# Shaping a minibinder against TnpV

A histidine, flanked by a lysine, a proline and several leucines, marks a helical patch on the TnpV protein of Lactobacillales. An 89-residue minibinder meets this patch mainly through its third and fourth helices. Every structure and outcome here is a computer prediction, with no laboratory measurement behind it.

Target sequence: MNEITYKRNGDYLIPNIQLTEQKDKKKQIPLGKYGRMRKQYLQEHRKPLFHSLLLAEKLFLHLLEIDKTANRRMEQIMKDLKKAQTQTPPDKMKQQMEWVGYMNNLKAQAEEIILAELIYS

Starting binder: MDEKKEILKLLEKAEEKGDIKLLHKIYVKLKKYVEKSDYDPDDREYFLEALEDALKRLENIDPDDEDAIEKRNRLFDRIFIVFRDFLNQ

Predicted complex (target, then binder):
């Protein structure tokens, strides 16, 4: 018996569809943070595009490529932001609390760039 | 009286019978709805092309294929979910 299921509930049915690339659990690749954010953005703000990718069975591949690209861009953007700093960074060993805040601020700035370039486009 | 409500009734009938011809009738009605929407024009065009292609793939499933029933049901279900999602807006 085929296990193709769609059930009426209060939730959006598309999350219950098994993506074609994940039918084999031995080859299952989980989506990361940015892939899930891209999925949500497409569902909420680019609904026709989301469904186009779903109908073509390319949605999961697109989301995985977004994950991969976003993580690569995070490293590059963090490097560029560190070079652009005009103030001396806190000493990681002597100023640990300030170092954590410094790094969190850079990561937040990098994330804003990633969201604009890859997620919300 | 309500065009959206009429389309939803057709969709439920198509699901119950697995009626591919009825999906085409629904597609014609959905196209008008999508063209009136405020979604991005390029996204709308790409979507309508993808949906038309999906309907053609559904019609052209080889009945002698060992997996024909599974392929038909999977594609039908994706098209059904797409129709329902747009009509429930």
């Amino acid at each position: 018996m085929n296990e193709i299921t769609y059930k009426r509930n209060g939730d959006y049915l598309i999350p219950n569809i098994q993506l074609t690339e994940q039918k084999d659990k031995k080859k299952q690749i989980p989506l990361g943070k940015y892939g899930r954010m891209r999925k949500q953005y497409l569902q909420e703000h680019r609904k026709p595009l989301f469904h186009s990718l779903l109908l073509a069975e390319k949605l999961f591949l697109h989301l995985l490529e977004i994950d991969k690209t976003a993580n690569r861009r995070m490293e590059q953007i963090m490097k560029d932001l560190k070079k652009a700093q005009t103030q001396t960074p806190p000493d990681k060993m002597k100023q640990q609390m300030e170092w954590v805040g410094y790094m969190n601020n850079l990561k937040a700035q990098a994330e804003e760039i990633i969201l604009a370039e890859l997620i919300y486009s | 009286m309500d065009e959206k409500k009429e389309i939803l009734k057709l969709l439920e009938k198509a699901e119950e019978k697995g009626d591919i011809k009825l999906l085409h009738k629904i597609y014609v009605k959905l196209k008008k709805y999508v063209e009136k929407s405020d979604y991005d024009p390029d996204d709308r065009e790409y979507f309508l092309e993808a949906l038309e292609d999906a309907l053609k793939r559904l019609e052209n499933i080889d009945p002698d294929d060992e997996d024909a029933i599974e392929k038909r049901n999977r594609l039908f279900d994706r098209i059904f979910i797409v129709f329902r999602d747009f009509l429930n807006q």

Each round makes replacements in the working design, the best so far, and is compared with it. Residues belong to the binder unless labelled as the target's.

## Round 1

The entry for Asp43 to Ser with Ala54 to Phe, both in helix 3, reads: impaired predicted binding. Ser43 trades a salt bridge with target Arg46 for a hydrogen bond, while Phe54 makes fuller contact with target Leu55. The pose shifts, and although Asp40 takes over the bridge, contacts with target Ser52 and Glu57 are lost. The starting design stays.

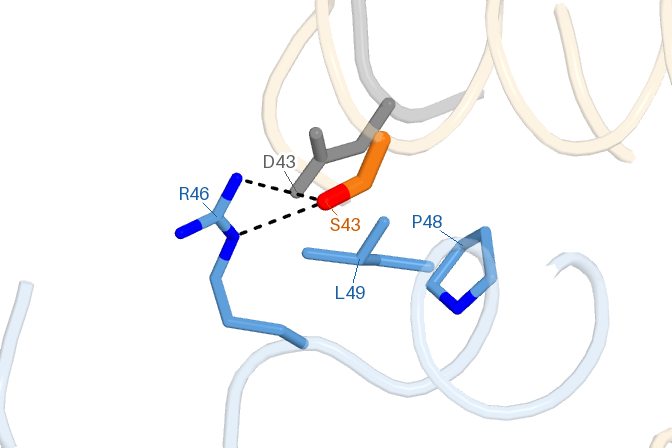
Asp43 to Ser beside target Arg46, Pro48 and Leu49, with the old side chain gray, the new one orange and the target blue. Dashes in these pictures mark polar contacts in a single prediction; the text counts only contacts that most of the models share.

## Round 2

Consider Glu70 to Asp and Arg78 to Tyr in helix 4: predicted affinity is lowered. Position 70 has no steady contact either way. Tyr78 keeps the hydrogen bond to target Leu54's backbone, but leaves target Glu57 for target Leu54 and Leu55. The pose moves, perhaps to accommodate the ring. Neither replacement is kept.

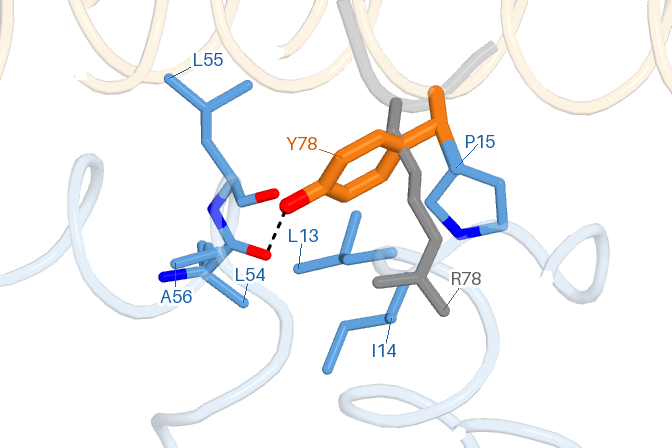
Arg78 to Tyr near target Leu54 and Leu55, with the old binder overlaid on the new pose.

## Round 3

Ile81 to Tyr with Phe86 to Met, in helix 4, improves modelled binding. Ile81 only grazes target Leu13, whereas in the shifted pose tyrosine reaches target Pro15, Ile17, His51 and Leu54. Met86 preserves phenylalanine's contacts with target Lys47, Pro48 and His51. The ring's wider coverage is a plausible explanation, though untested alone. This becomes the working design.

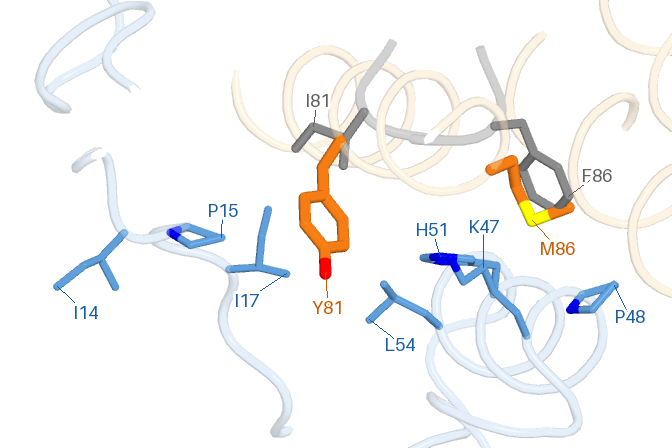
Ile81 to Tyr and Phe86 to Met among target Pro15, Ile17, Lys47, Pro48, His51 and Leu54.

## Round 4

Following Arg74 to Asn and Arg78 to Trp, the complex shows weaker predicted binding. Asn74 cannot keep the salt bridge to target Glu57, and Arg57 loses its bridge there too. Trp78 rests on target Leu54 without arginine's hydrogen bonds to the backbone of target Gln18 and Leu54. These polar losses may explain the decline, and both arginines stay.

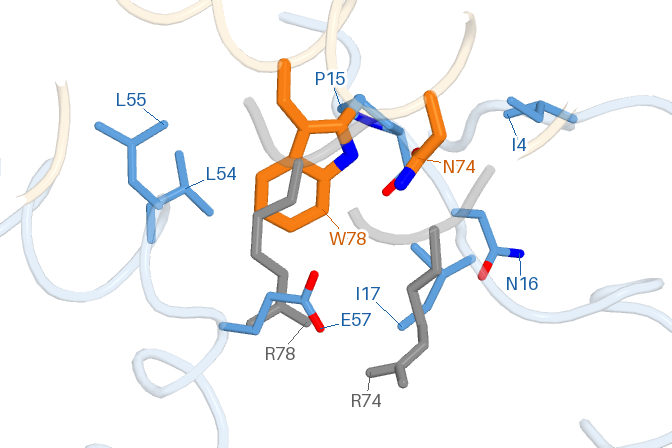
Arg74 to Asn and Arg78 to Trp near target Ile17, Leu54 and Glu57.

## Round 5

Tyr46 to Leu with Ala50 to Val, in helix 3, is a predicted gain. Leu46 settles against target Ser52, which tyrosine only brushes, while Val50 keeps alanine's contacts with target Ser52 and Leu55. Phe47 regains a backbone hydrogen bond to target Ser52, suggesting a closer local fit despite losses elsewhere. Both replacements carry forward.

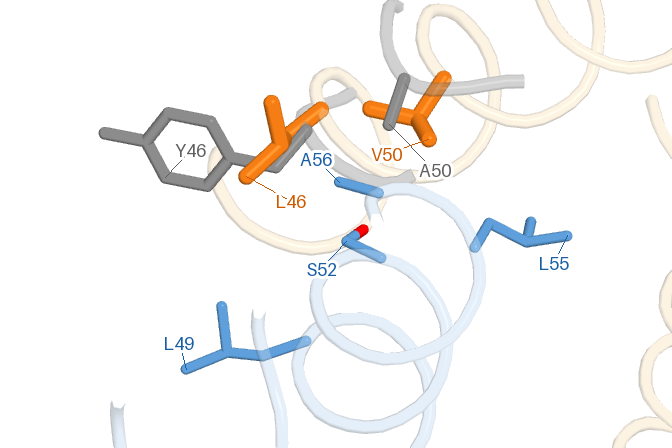
Tyr46 to Leu and Ala50 to Val beside target Leu49, Ser52 and Leu55.

## Round 6

For Tyr39 to Phe, Val50 to Ala and Val82 to Ser, the computed verdict is an improved binder. Phe39, in a loop, keeps target Pro48 but releases target Lys47; Ala50 keeps target Ser52 but releases target Leu55. Ser82 retains valine's packing on target His51 and Leu55, and its hydroxyl adds a hydrogen bond to the histidine. That bond may help, but the credit cannot be divided. All three enter the working design.

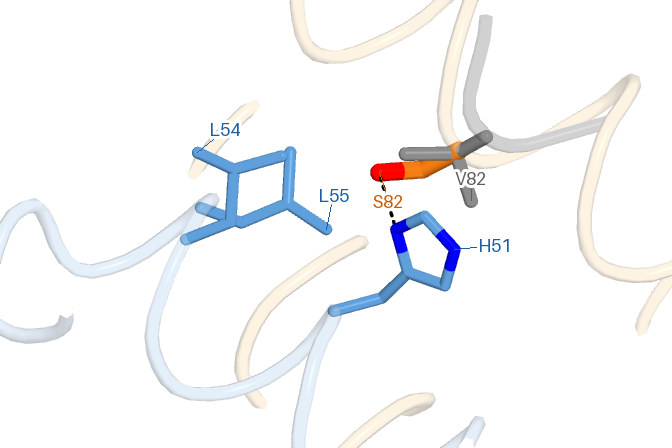
Val82 to Ser beside target His51, Leu54 and Leu55.

## Round 7

With Glu49 to Gln and Gln89 to Ala, predicted affinity is about level. Position 49 in helix 3 has no steady partner in either form, and the terminal Gln89 gives up only a glancing contact with target Lys47. The pose shifts, and the working design stands.

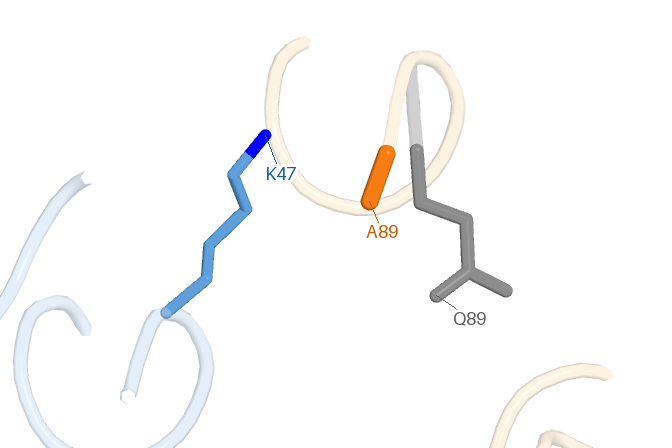
Gln89 to Ala near target Lys47, with the old binder overlaid on the new pose.

## Round 8

Ala50 to Ser with Met86 to Lys impairs modelled binding. Ser50 adds a hydrogen bond to target Ser52, but Lys86 abandons methionine's contacts with target Lys47, Pro48 and His51, possibly repelled by the target lysine. The pose shifts and Asp43 loses its salt bridge to target Arg46. The pair is dropped.

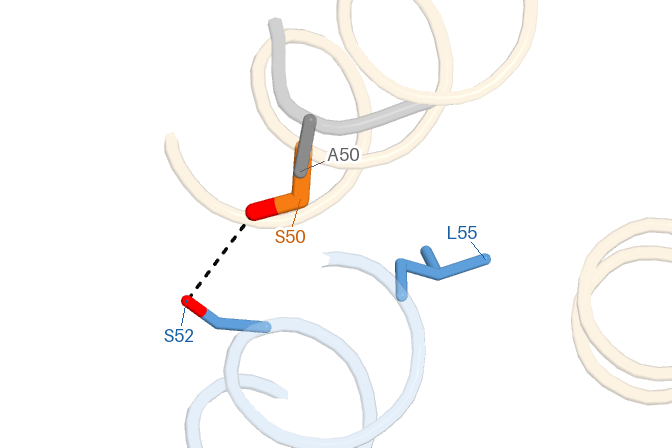
Ala50 to Ser near target Ser52 and Leu55, with the old binder overlaid on the new pose.

## Round 9

Following Arg44 to Asp, Asp77 to Val and Ser82 to Leu, predicted binding falls sharply. Position 44 still only skims target Pro48, and Val77 gains contact with target Pro15. Leu82 touches target His51 and Leu55 but cannot make serine's hydrogen bond. Its bulk may force the accompanying shift, in which Phe47 leaves target Leu55 and Tyr81 leaves target Leu54. None is kept.

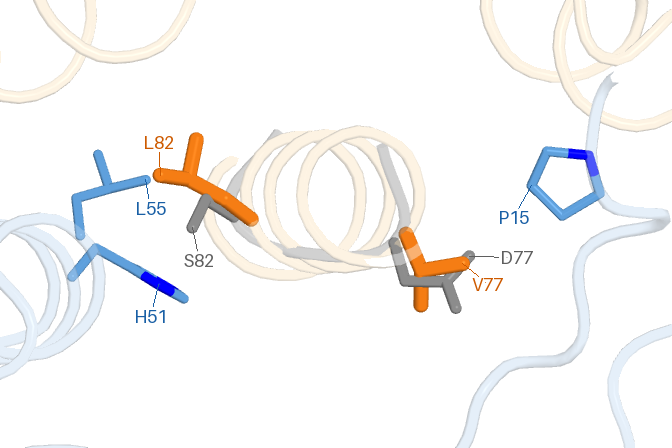
Ser82 to Leu and Asp77 to Val near target Pro15, His51 and Leu55, with the old binder overlaid on the new pose.

## Round 10

Leu8 to Met in helix 1 with Phe76 to Leu in helix 4 makes little predicted difference. Both swaps remain hydrophobic, and neither position steadily touches the target before or after. The working design stays.

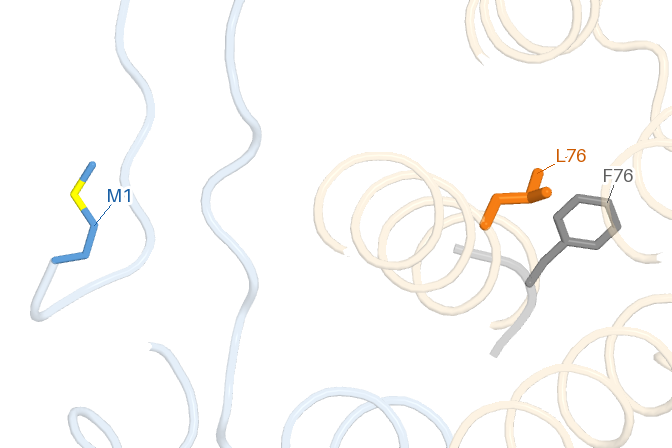
Phe76 to Leu, shown with target Met1.

## Round 11

The computed verdict on Arg44 to Ala with Arg78 to Met is an equivalent binder. Position 44 remains marginal. Met78 loses the hydrogen bonds to the target backbone but lies against target Leu54 and Glu57, while Arg74 forms a salt bridge with the latter. Those hydrogen bonds therefore seem dispensable here, and a flexible chain may fit better than the earlier rings. The pair is not adopted.

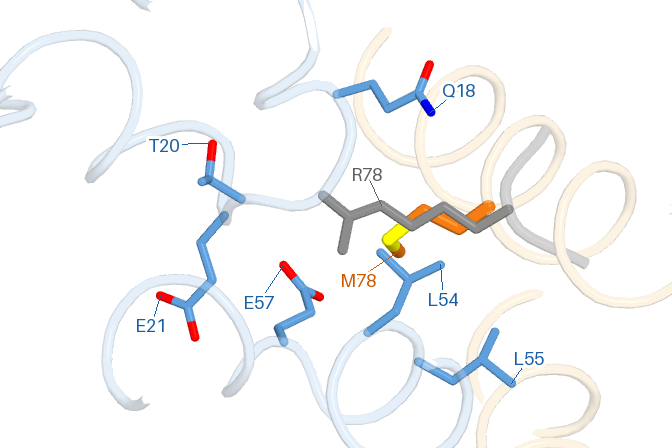
Arg78 to Met near target Gln18, Leu54 and Glu57.

## Round 12

Consider Asp43 to Arg, Lys71 to Arg and Arg74 to Pro: expected affinity drops. Arg43 replaces the salt bridge to target Arg46 with a like charge and scarcely reaches target Pro48 and Leu49. Positions 71 and 74, previously near target Lys23, have no steady contacts, and proline may strain helix 4. All three are discarded.

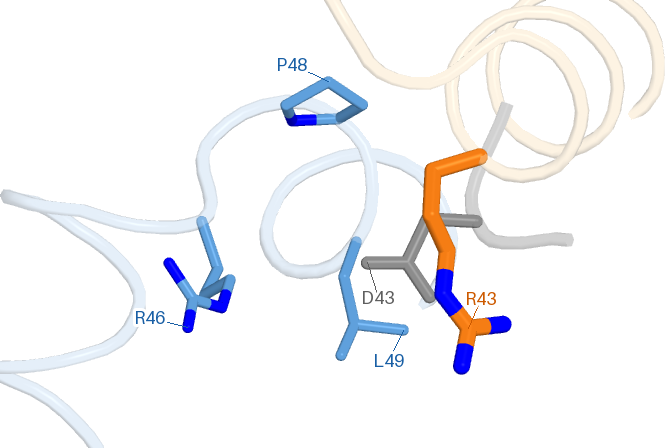
Asp43 to Arg beside target Arg46, Pro48 and Leu49.

## Round 13

Lys71 to Phe, Asp77 to Pro and Asn88 to Asp barely move predicted binding. Phe71 removes a like charge near target Lys23 and meets target Glu57, Asp88 in the tail gains a backbone hydrogen bond with target Lys47, and position 77 stays out of contact. Arg57 loses its bonds to target Leu55 and Glu57, perhaps offsetting the gains. The working design holds.

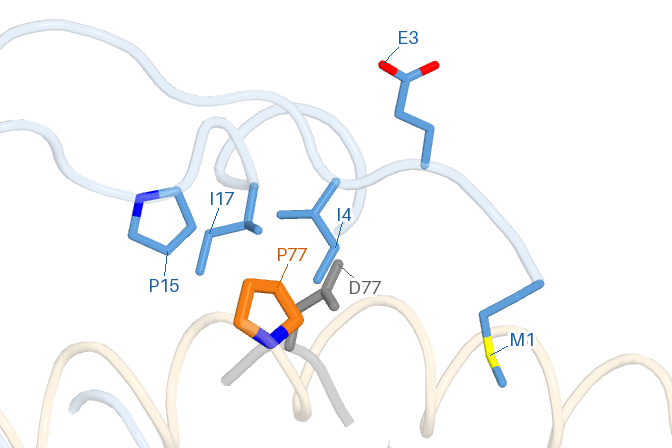
Asp77 to Pro near target Ile4, Pro15 and Ile17.

## Round 14

Following Ser82 to Leu and Met86 to Ala, modelled binding is far weaker. No reliable pose emerges, so new contacts cannot be read. Both original residues touch target His51, and leucine at 82 also accompanies the steep fall in round 9, which casts suspicion on it without isolating it. Both replacements are rejected.

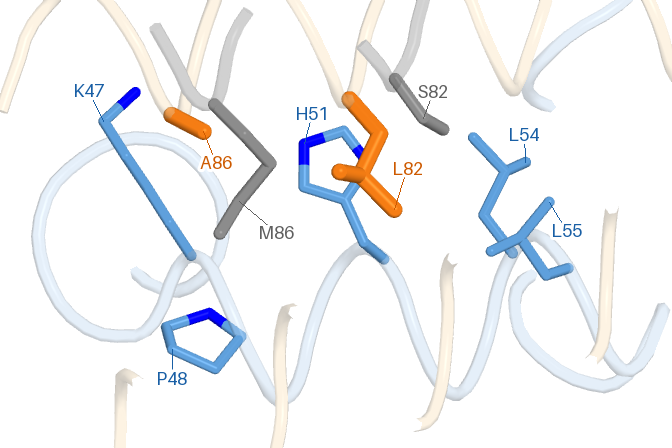
Ser82 to Leu and Met86 to Ala near target Lys47, Pro48, His51 and Leu55.

## Round 15

Glu70 to Asp with Ser82 to Asp is a predicted loss. Position 70 again lacks steady contacts, and Asp82 keeps serine's hydrogen bond and packing partners in a shifted pose. The contacts do not explain the result, though placing a charge beside target Leu55 may be costly. The pair is set aside.

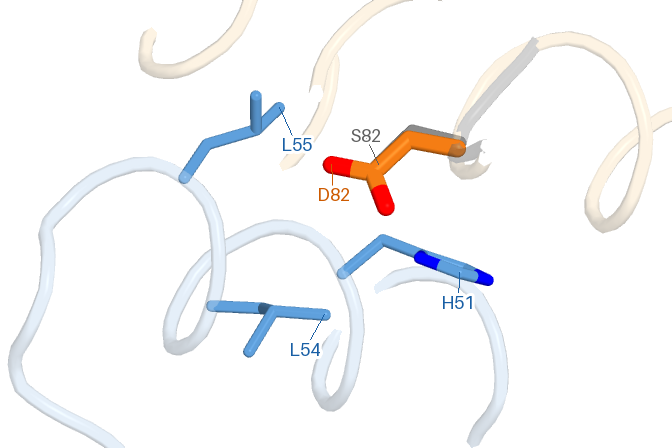
Ser82 to Asp near target His51 and Leu55, with the old binder overlaid on the new pose.

## Round 16

For Leu51 to Gln with Phe76 to Asn, the predicted verdict is roughly equivalent binding. Gln51 in helix 3 still lies against target Leu55, suggesting that this contact tolerates a polar side chain. Position 76 remains off the interface. The working design is unchanged.

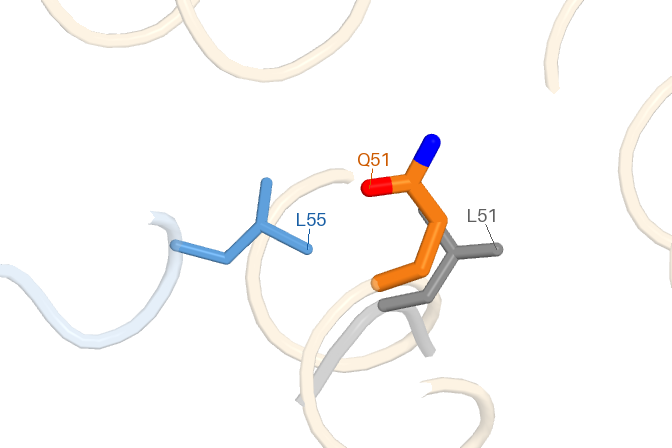
Leu51 to Gln beside target Leu55.

## What the target wants

The best design comes from round 6, with a confidently modelled interface and far better predicted binding than the start. Its net replacements are Tyr39 to Phe, Tyr46 to Leu, Ile81 to Tyr, Val82 to Ser and Phe86 to Met.

Final binder: MDEKKEILKLLEKAEEKGDIKLLHKIYVKLKKYVEKSDFDPDDRELFLEALEDALKRLENIDPDDEDAIEKRNRLFDRIFYSFRDMLNQ

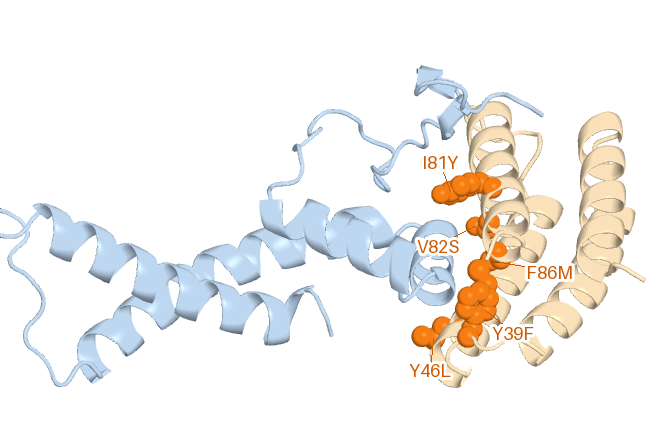
The final complex, with the target pale blue, the binder pale orange and side chains that differ from the start as orange spheres.

Since replacements always come in groups, single-position preferences remain inferences. The predictions favor surrounding target His51 with an aromatic Tyr81, a small, uncharged hydrogen-bonding residue at 82 and a sizeable hydrophobic one at 86. Phe47 and Asp85, never varied, also contact the histidine, and Asp85 pairs with target Lys47.

Along helix 3, they favor an acid at 43 facing target Arg46, with leucine at 46 and a small nonpolar residue at 50 beside target Ser52. At 78, a flexible arginine or methionine suits target Leu54.

They disfavor designs with leucine or aspartate at 82, lysine or alanine at 86, an aromatic ring at 78, or no acid at 43.